# A nanobody against co-chaperonin GroES

A leucine on a β-strand, with a glutamate two places before it, marks this site on co-chaperonin GroES from Polynucleobacter necessarius subsp. necessarius. The binder is a nanobody (VHH), numbered sequentially rather than by an antibody scheme. Every structure and outcome here is computed, with nothing measured at the bench.

Target: MNLRPLHDRVIIKRLDQESKTASGIIIPDAAAEKPDQGEVLAVGPGKRDDGGKLNAPDVKVGDRVLFGKYAGQTVKVDSEELIVMREDDIMAVVQK

Starting binder: EVQLVESGGGLVQAGGSLRLSCVASGITFISNALAWYRQPPGNERDWVATIVGSLTFYADSVKGRFTVSRDNAKNTLYLQMNSLEPEDTATYYCWDFDRKIWGQGTLVTVSS

A model of the two together, with the target as the first chain:
Amino acid sequence: MNLRPLHDRVIIKRLDQESKTASGIIIPDAAAEKPDQGEVLAVGPGKRDDGGKLNAPDVKVGDRVLFGKYAGQTVKVDSEELIVMREDDIMAVVQK
Amino acid sequence: EVQLVESGGGLVQAGGSLRLSCVASGITFISNALAWYRQPPGNERDWVATIVGSLTFYADSVKGRFTVSRDNAKNTLYLQMNSLEPEDTATYYCWDFDRKIWGQGTLVTVSS
């Protein structure tokens, strides 16, 4: 299946949070309030401004990004779960 | 040691075709999430295509001309490149998202 992200849409694979503390305590409700992290797998060509100029997304494939837990929409194919979101839904790129 | 080795690069005239291969060694199978990148001379590496399981994604610049595929029995990732243009000249790299490793690269030169 070939997917083409339109405009400033970005394809993200959610990174699993390591779920345990040193004591083995899982904190389910607190985790729901924190931003999620993911890895960018594909990016769209960008968004046109009022002058018709194409502005590419400011994220690149391979970036680790932070986003709101409910941002974007989930696409599930062949047991793969990916998130499609707009660039504006991405809060930050994690720098090395 | 796990290694990715690209091959299939070379000199081709504009409008031509090449098929690149990326073979994983030192493991039983390649990762589910893999990509092709390319680095034009004097430039940064650019994303070309991603494959995750059966899902494929392409950069807009190669849409309709390139096809990414995989053969898990051979631990091999492929990039079929058609209708090549001089702007496709680059060293092509495969990337393993899970293992965070690059291949060595294979040079593709497209002459006008």

Initially, the binder's CDR2 pairs with the target's N-terminal backbone, CDR3 reaches target Glu39 and Leu41, and the framework rests on target Val61. Each round mutates the baseline, meaning the best binder so far.

## Round 1: p.Leu55Gln and p.Asp98Tyr

Together, p.Leu55Gln and p.Asp98Tyr seem to hurt predicted binding badly. In the baseline, Leu55 of CDR2 nestles against target Met1, Val77 and Leu82, while Asp98 of CDR3 grazes target Lys13. A polar amide may suit that greasy patch poorly, but the variant cannot be placed reliably, and neither mutation can be singled out.

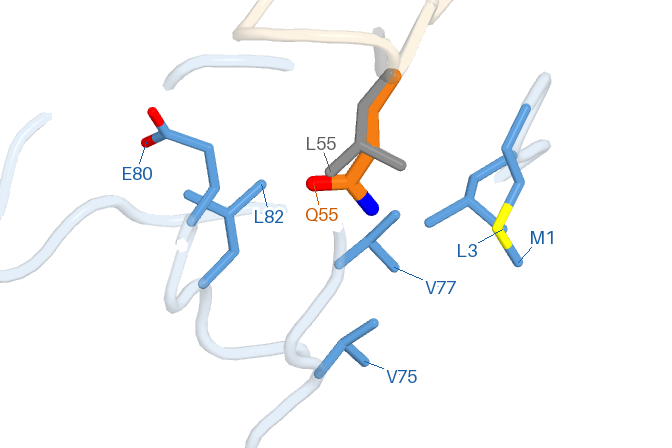
The p.Leu55Gln site on the baseline pose near Met1, Val77 and Leu82, with the old side chain gray, the new one orange and target residues blue. The close-ups each come from a single predicted structure, whose polar contacts are dashed; the discussion ignores those that don't recur across predictions.

## Round 2: p.Thr50Met

The predicted consequence of p.Thr50Met is a large loss of binding. Thr50, in CDR2, both touches target Leu41 and hydrogen-bonds to its backbone. Methionine is longer and lacks the hydroxyl, which may be why no convincing pose emerges.

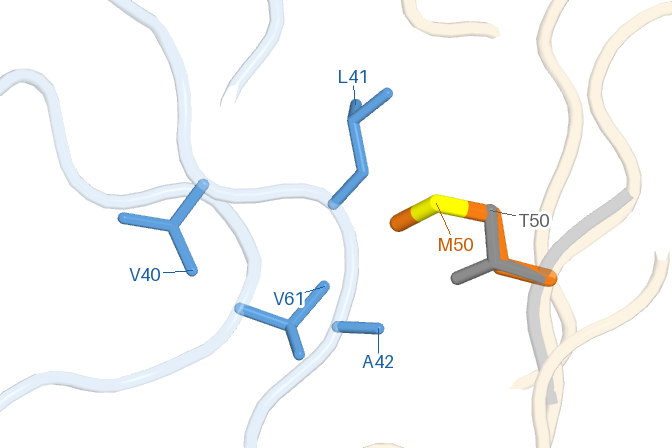
The p.Thr50Met site on the baseline pose, with target Val40, Leu41, Ala42 and Val61.

## Round 3: p.Ser54Thr and p.Phe97Pro

Carrying p.Ser54Thr and p.Phe97Pro, the binder is predicted to bind far worse. In CDR2, Ser54 hydrogen-bonds to target Met1 and Asp78, whereas threonine only skims Asp78 and Glu80. In CDR3, Phe97 covers target Glu39, Leu41 and Val61; proline instead meets Leu15, Glu39 and, through its backbone, Arg64. The binder shifts, and its Tyr37 lets go of target Val61. Either mutation could be responsible.

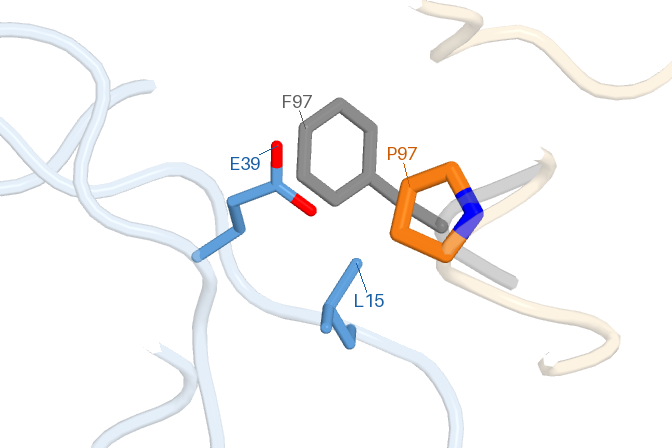
The p.Phe97Pro site with target Leu15 and Glu39, the old binder laid onto the new pose.

## Round 4: p.Thr50Asp

Modelled affinity weakens sharply with p.Thr50Asp, and no dependable pose remains. Aspartate is short and polar, but it normally cannot donate a hydrogen bond as threonine can. Burying its charge beside target Leu41 is probably costly too.

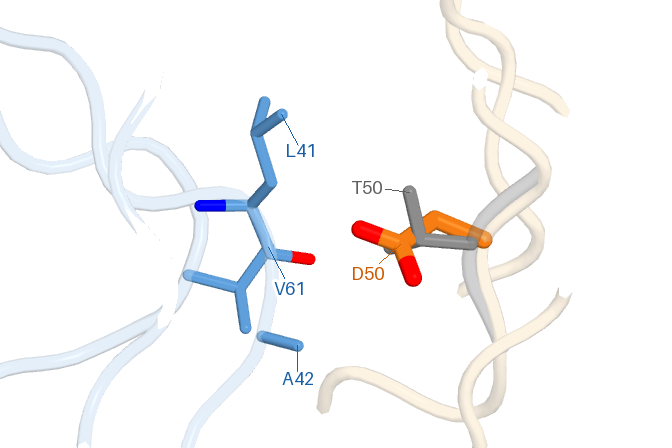
The p.Thr50Asp site on the baseline pose, with target Leu41, Ala42 and Val61.

## Round 5: p.Thr50Lys

Here p.Thr50Lys lowers predicted binding steeply, again leaving the pose uncertain. Lysine can donate hydrogen bonds, but its charged tip likely lies too far out to replace threonine's link to the backbone of target Leu41.

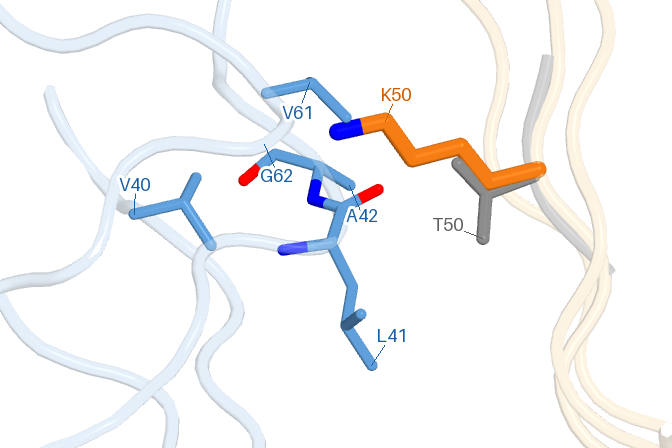
The p.Thr50Lys site on the baseline pose, with target Leu41, Ala42, Val61 and Gly62.

## Round 6: p.Thr50Val

For p.Thr50Val, we'd expect much weaker binding than the baseline's. Valine keeps threonine's shape with a methyl in place of the hydroxyl, yet yields no trustworthy pose. Bulk and charge therefore cannot be the whole story, and the hydrogen bond to target Leu41 looks important.

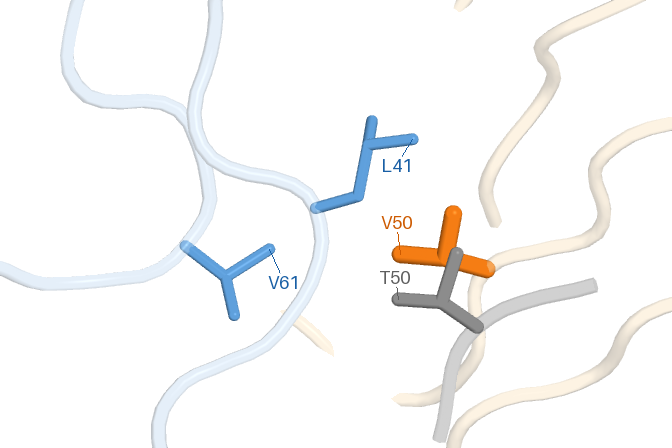
The p.Thr50Val site with target Leu41 and Val61.

## Round 7: p.Asp98Leu

On its own, p.Asp98Leu appears very damaging to modelled binding, with no reliable pose. Asp98 only brushes target Lys13, so contacts do not explain so large an effect. Attraction between the opposite charges, or the shape of CDR3, may matter.

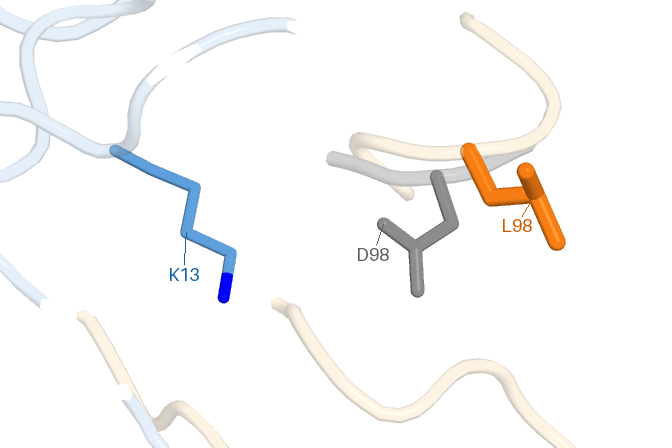
The p.Asp98Leu site with target Lys13.

## Round 8: p.Val52Tyr

The predicted result of p.Val52Tyr is a gain in binding. Val52, in CDR2, touches only target Glu80. Tyrosine keeps that contact, reaches Lys13 and Leu41, and hydrogen-bonds to the backbone of Glu81, suggesting that it fills space valine leaves empty. Binder Asp98 also gains a salt bridge to target Lys13, though binder Phe57 loses target Leu82. This becomes the baseline.

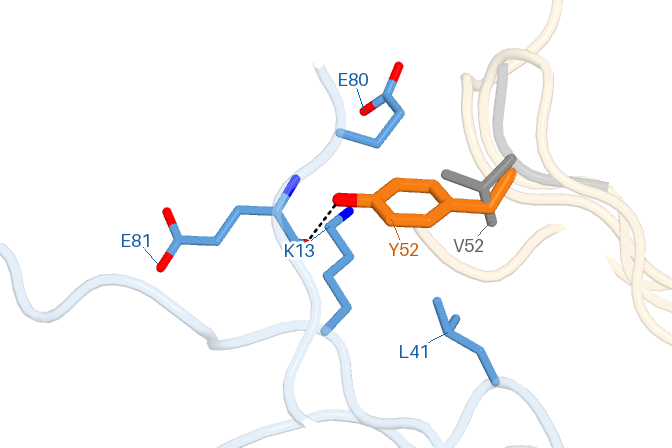
The p.Val52Tyr site with target Lys13, Leu41, Glu80 and Glu81.

## Round 9: p.Leu55Ile and p.Lys100Arg

With p.Leu55Ile and p.Lys100Arg, the binder is expected to bind better. Isoleucine keeps leucine's contacts with target Leu3 and Val77, trading Met1 and Asp78 for Glu80. In CDR3, arginine preserves lysine's salt bridge to target Glu39, adds a hydrogen bond to the Gly62 backbone and lies against Arg64 despite their like charges. Its broad guanidinium group plausibly helps, but the credit cannot be divided. Both mutations carry forward.

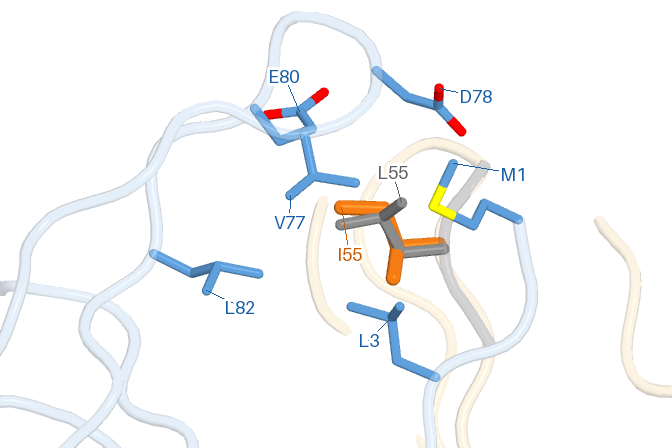
The p.Leu55Ile site with target Met1, Leu3, Val77, Asp78 and Glu80.

## Round 10: p.Phe97Asn

Predicted affinity falls markedly with p.Phe97Asn. The baseline's ring lies over target Leu41, Val61 and Gly62, whereas asparagine touches only Glu39. A small polar side chain probably leaves that hydrophobic surface poorly covered, even though binder Phe57 picks up target Leu41.

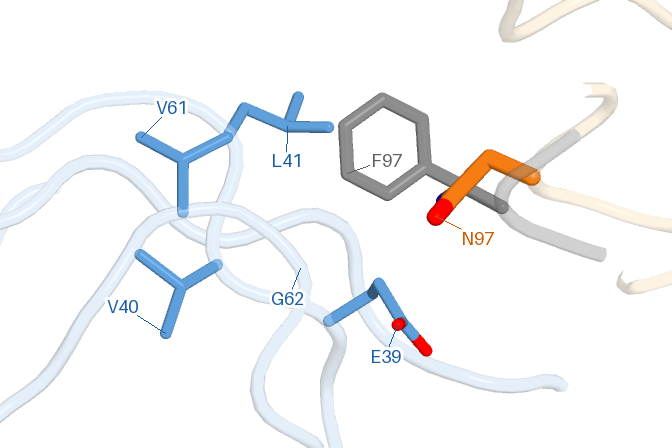
The p.Phe97Asn site with target Glu39, Leu41, Val61 and Gly62.

## Round 11: p.Ser54His

Here p.Ser54His keeps predicted binding about steady. Histidine loses serine's hydrogen bond to target Asp78 but retains the backbone pairing with Met1, and binder Thr56 gains another bond to that methionine's backbone. The Asp78 bond thus looks dispensable or readily offset. The baseline keeps serine.

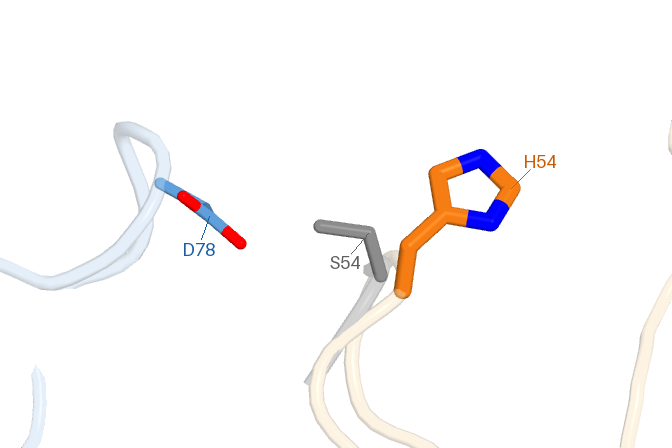
The p.Ser54His site with target Asp78.

## Round 12: p.Phe57Met

For p.Phe57Met, we'd expect weaker binding. Phe57, in CDR2, sits against target Leu3, Ile11 and Ala42. Methionine keeps these partners and adds Leu41, so the contacts alone do not account for the loss. A rigid ring may simply fit better than a flexible chain.

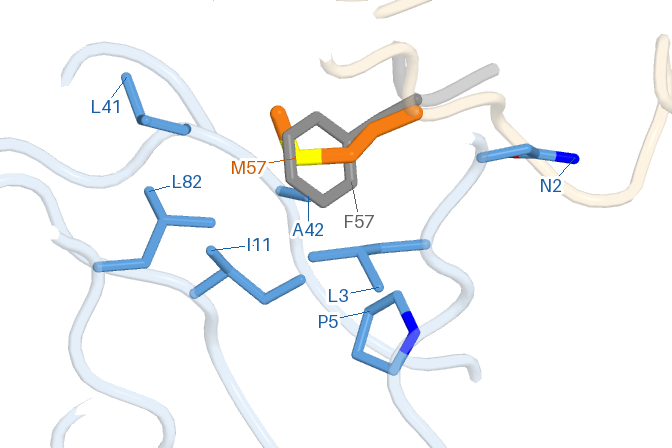
The p.Phe57Met site with target Leu3, Ile11, Leu41 and Ala42.

## Round 13: p.Ile55Leu and p.Arg100Tyr

Combining p.Ile55Leu and p.Arg100Tyr seems to hurt predicted binding. The restored leucine regains target Met1 and gives up Glu80. Tyrosine touches and hydrogen-bonds to target Glu39 and Arg64, but lacks arginine's salt bridge and its bond to Gly62. Losing the charge is a plausible cause, though the reversion may contribute.

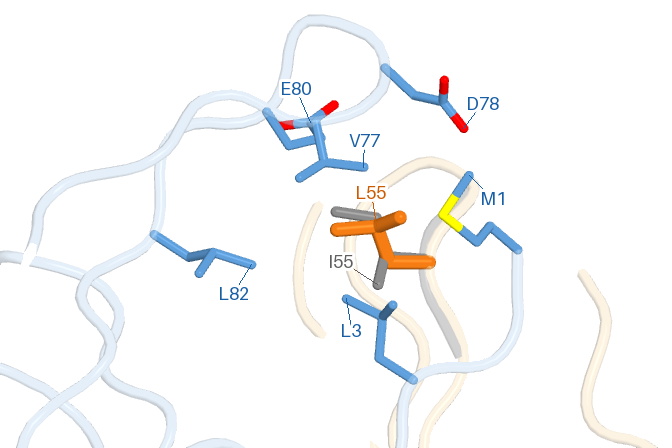
The p.Ile55Leu site with target Met1, Leu3, Val77 and Glu80.

## Round 14: p.Phe57Val and p.Tyr58Trp

Together, p.Phe57Val and p.Tyr58Trp bring a large loss in computed binding. Valine retains phenylalanine's partners and adds target Pro5. Next along CDR2, tryptophan keeps tyrosine's contact with target Asn2 and adds backbone pairing with Leu3, while binder Ile55 loses target Glu80. These contacts offer little explanation; valine may underfill the ring's space, but the mutations are not separated.

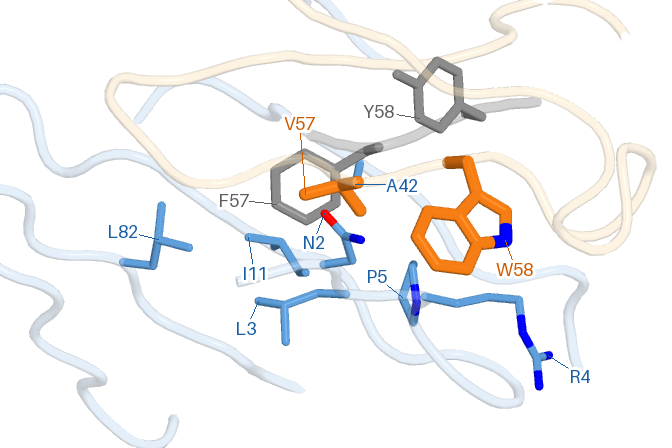
The p.Phe57Val and p.Tyr58Trp sites with target Asn2, Leu3, Pro5, Ile11 and Ala42.

## Round 15: p.Ala33Val and p.Tyr58Arg

Carrying p.Ala33Val and p.Tyr58Arg, the binder is predicted to bind less well. In CDR1, valine adds target Leu41 to alanine's contact with Lys13. Arginine, unlike Tyr58, scarcely reaches target Asn2. That lost packing could be the cause, as could crowding by valine.

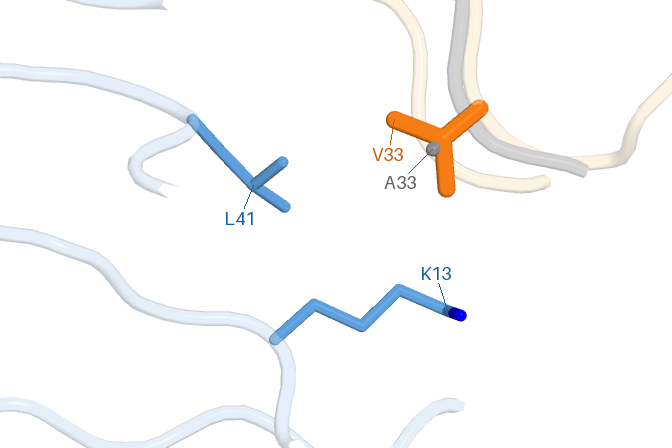
The p.Ala33Val site with target Lys13 and Leu41.

## Round 16: p.Phe57Trp and p.Asp98Thr

Modelled affinity weakens with p.Phe57Trp and p.Asp98Thr. Tryptophan swaps packing against target Leu3 for a bond to its backbone and reaches Leu41 and Leu82, while binder Thr50 and Ile55 lose packing contacts. Threonine gives up aspartate's salt bridge, merely grazing target Lys13, Asp16 and Arg64. An oversized ring, the lost charge or both may be responsible.

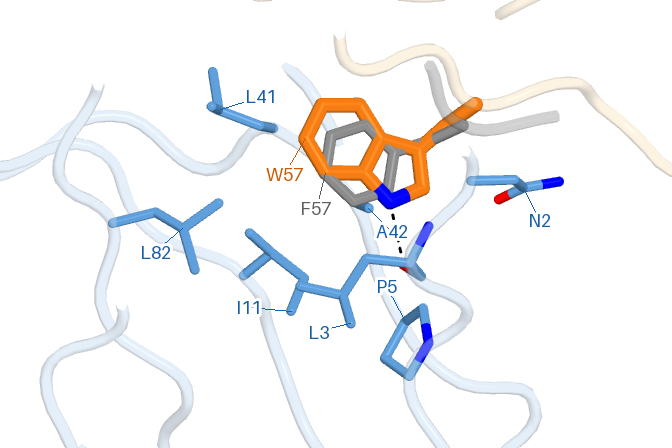
The p.Phe57Trp site with target Leu3, Ile11, Leu41, Ala42 and Leu82.

## The resulting design

The best design is that of round 9, carrying p.Val52Tyr, p.Leu55Ile and p.Lys100Arg. It is predicted to bind far better than the starting binder, and its interface is modelled with confidence.

Final binder: EVQLVESGGGLVQAGGSLRLSCVASGITFISNALAWYRQPPGNERDWVATIYGSITFYADSVKGRFTVSRDNAKNTLYLQMNSLEPEDTATYYCWDFDRRIWGQGTLVTVSS

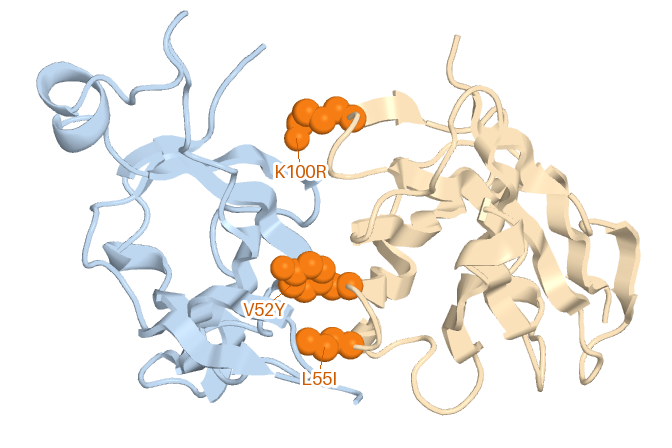
The whole final complex, with the target pale blue, the binder pale orange and the mutated side chains as orange spheres.

## What this target wants

The predictions favor surrounding target Leu41 with three binder residues: Thr50 bonding to its backbone, Phe97 covering it along with Val61, and Tyr52 reaching across to the Glu81 backbone. They also favor CDR2 pairing with the target's N-terminal backbone, with Phe57 against target Leu3, Ile11 and Ala42.

Binder position 54 accepts serine or histidine. Ile55 against target Val77 and Arg100 opposite target Glu39 are favored as a pair. Asp98 is worth keeping opposite target Lys13, as is Tyr58 beside target Asn2, although the latter is never changed alone.

The predictions argue against losing the hydroxyl at binder position 50, shrinking the ring at 97, replacing Phe57 or neutralizing Asp98. Extra contacts alone are a poor guide, since several variants gain them and still lose predicted affinity.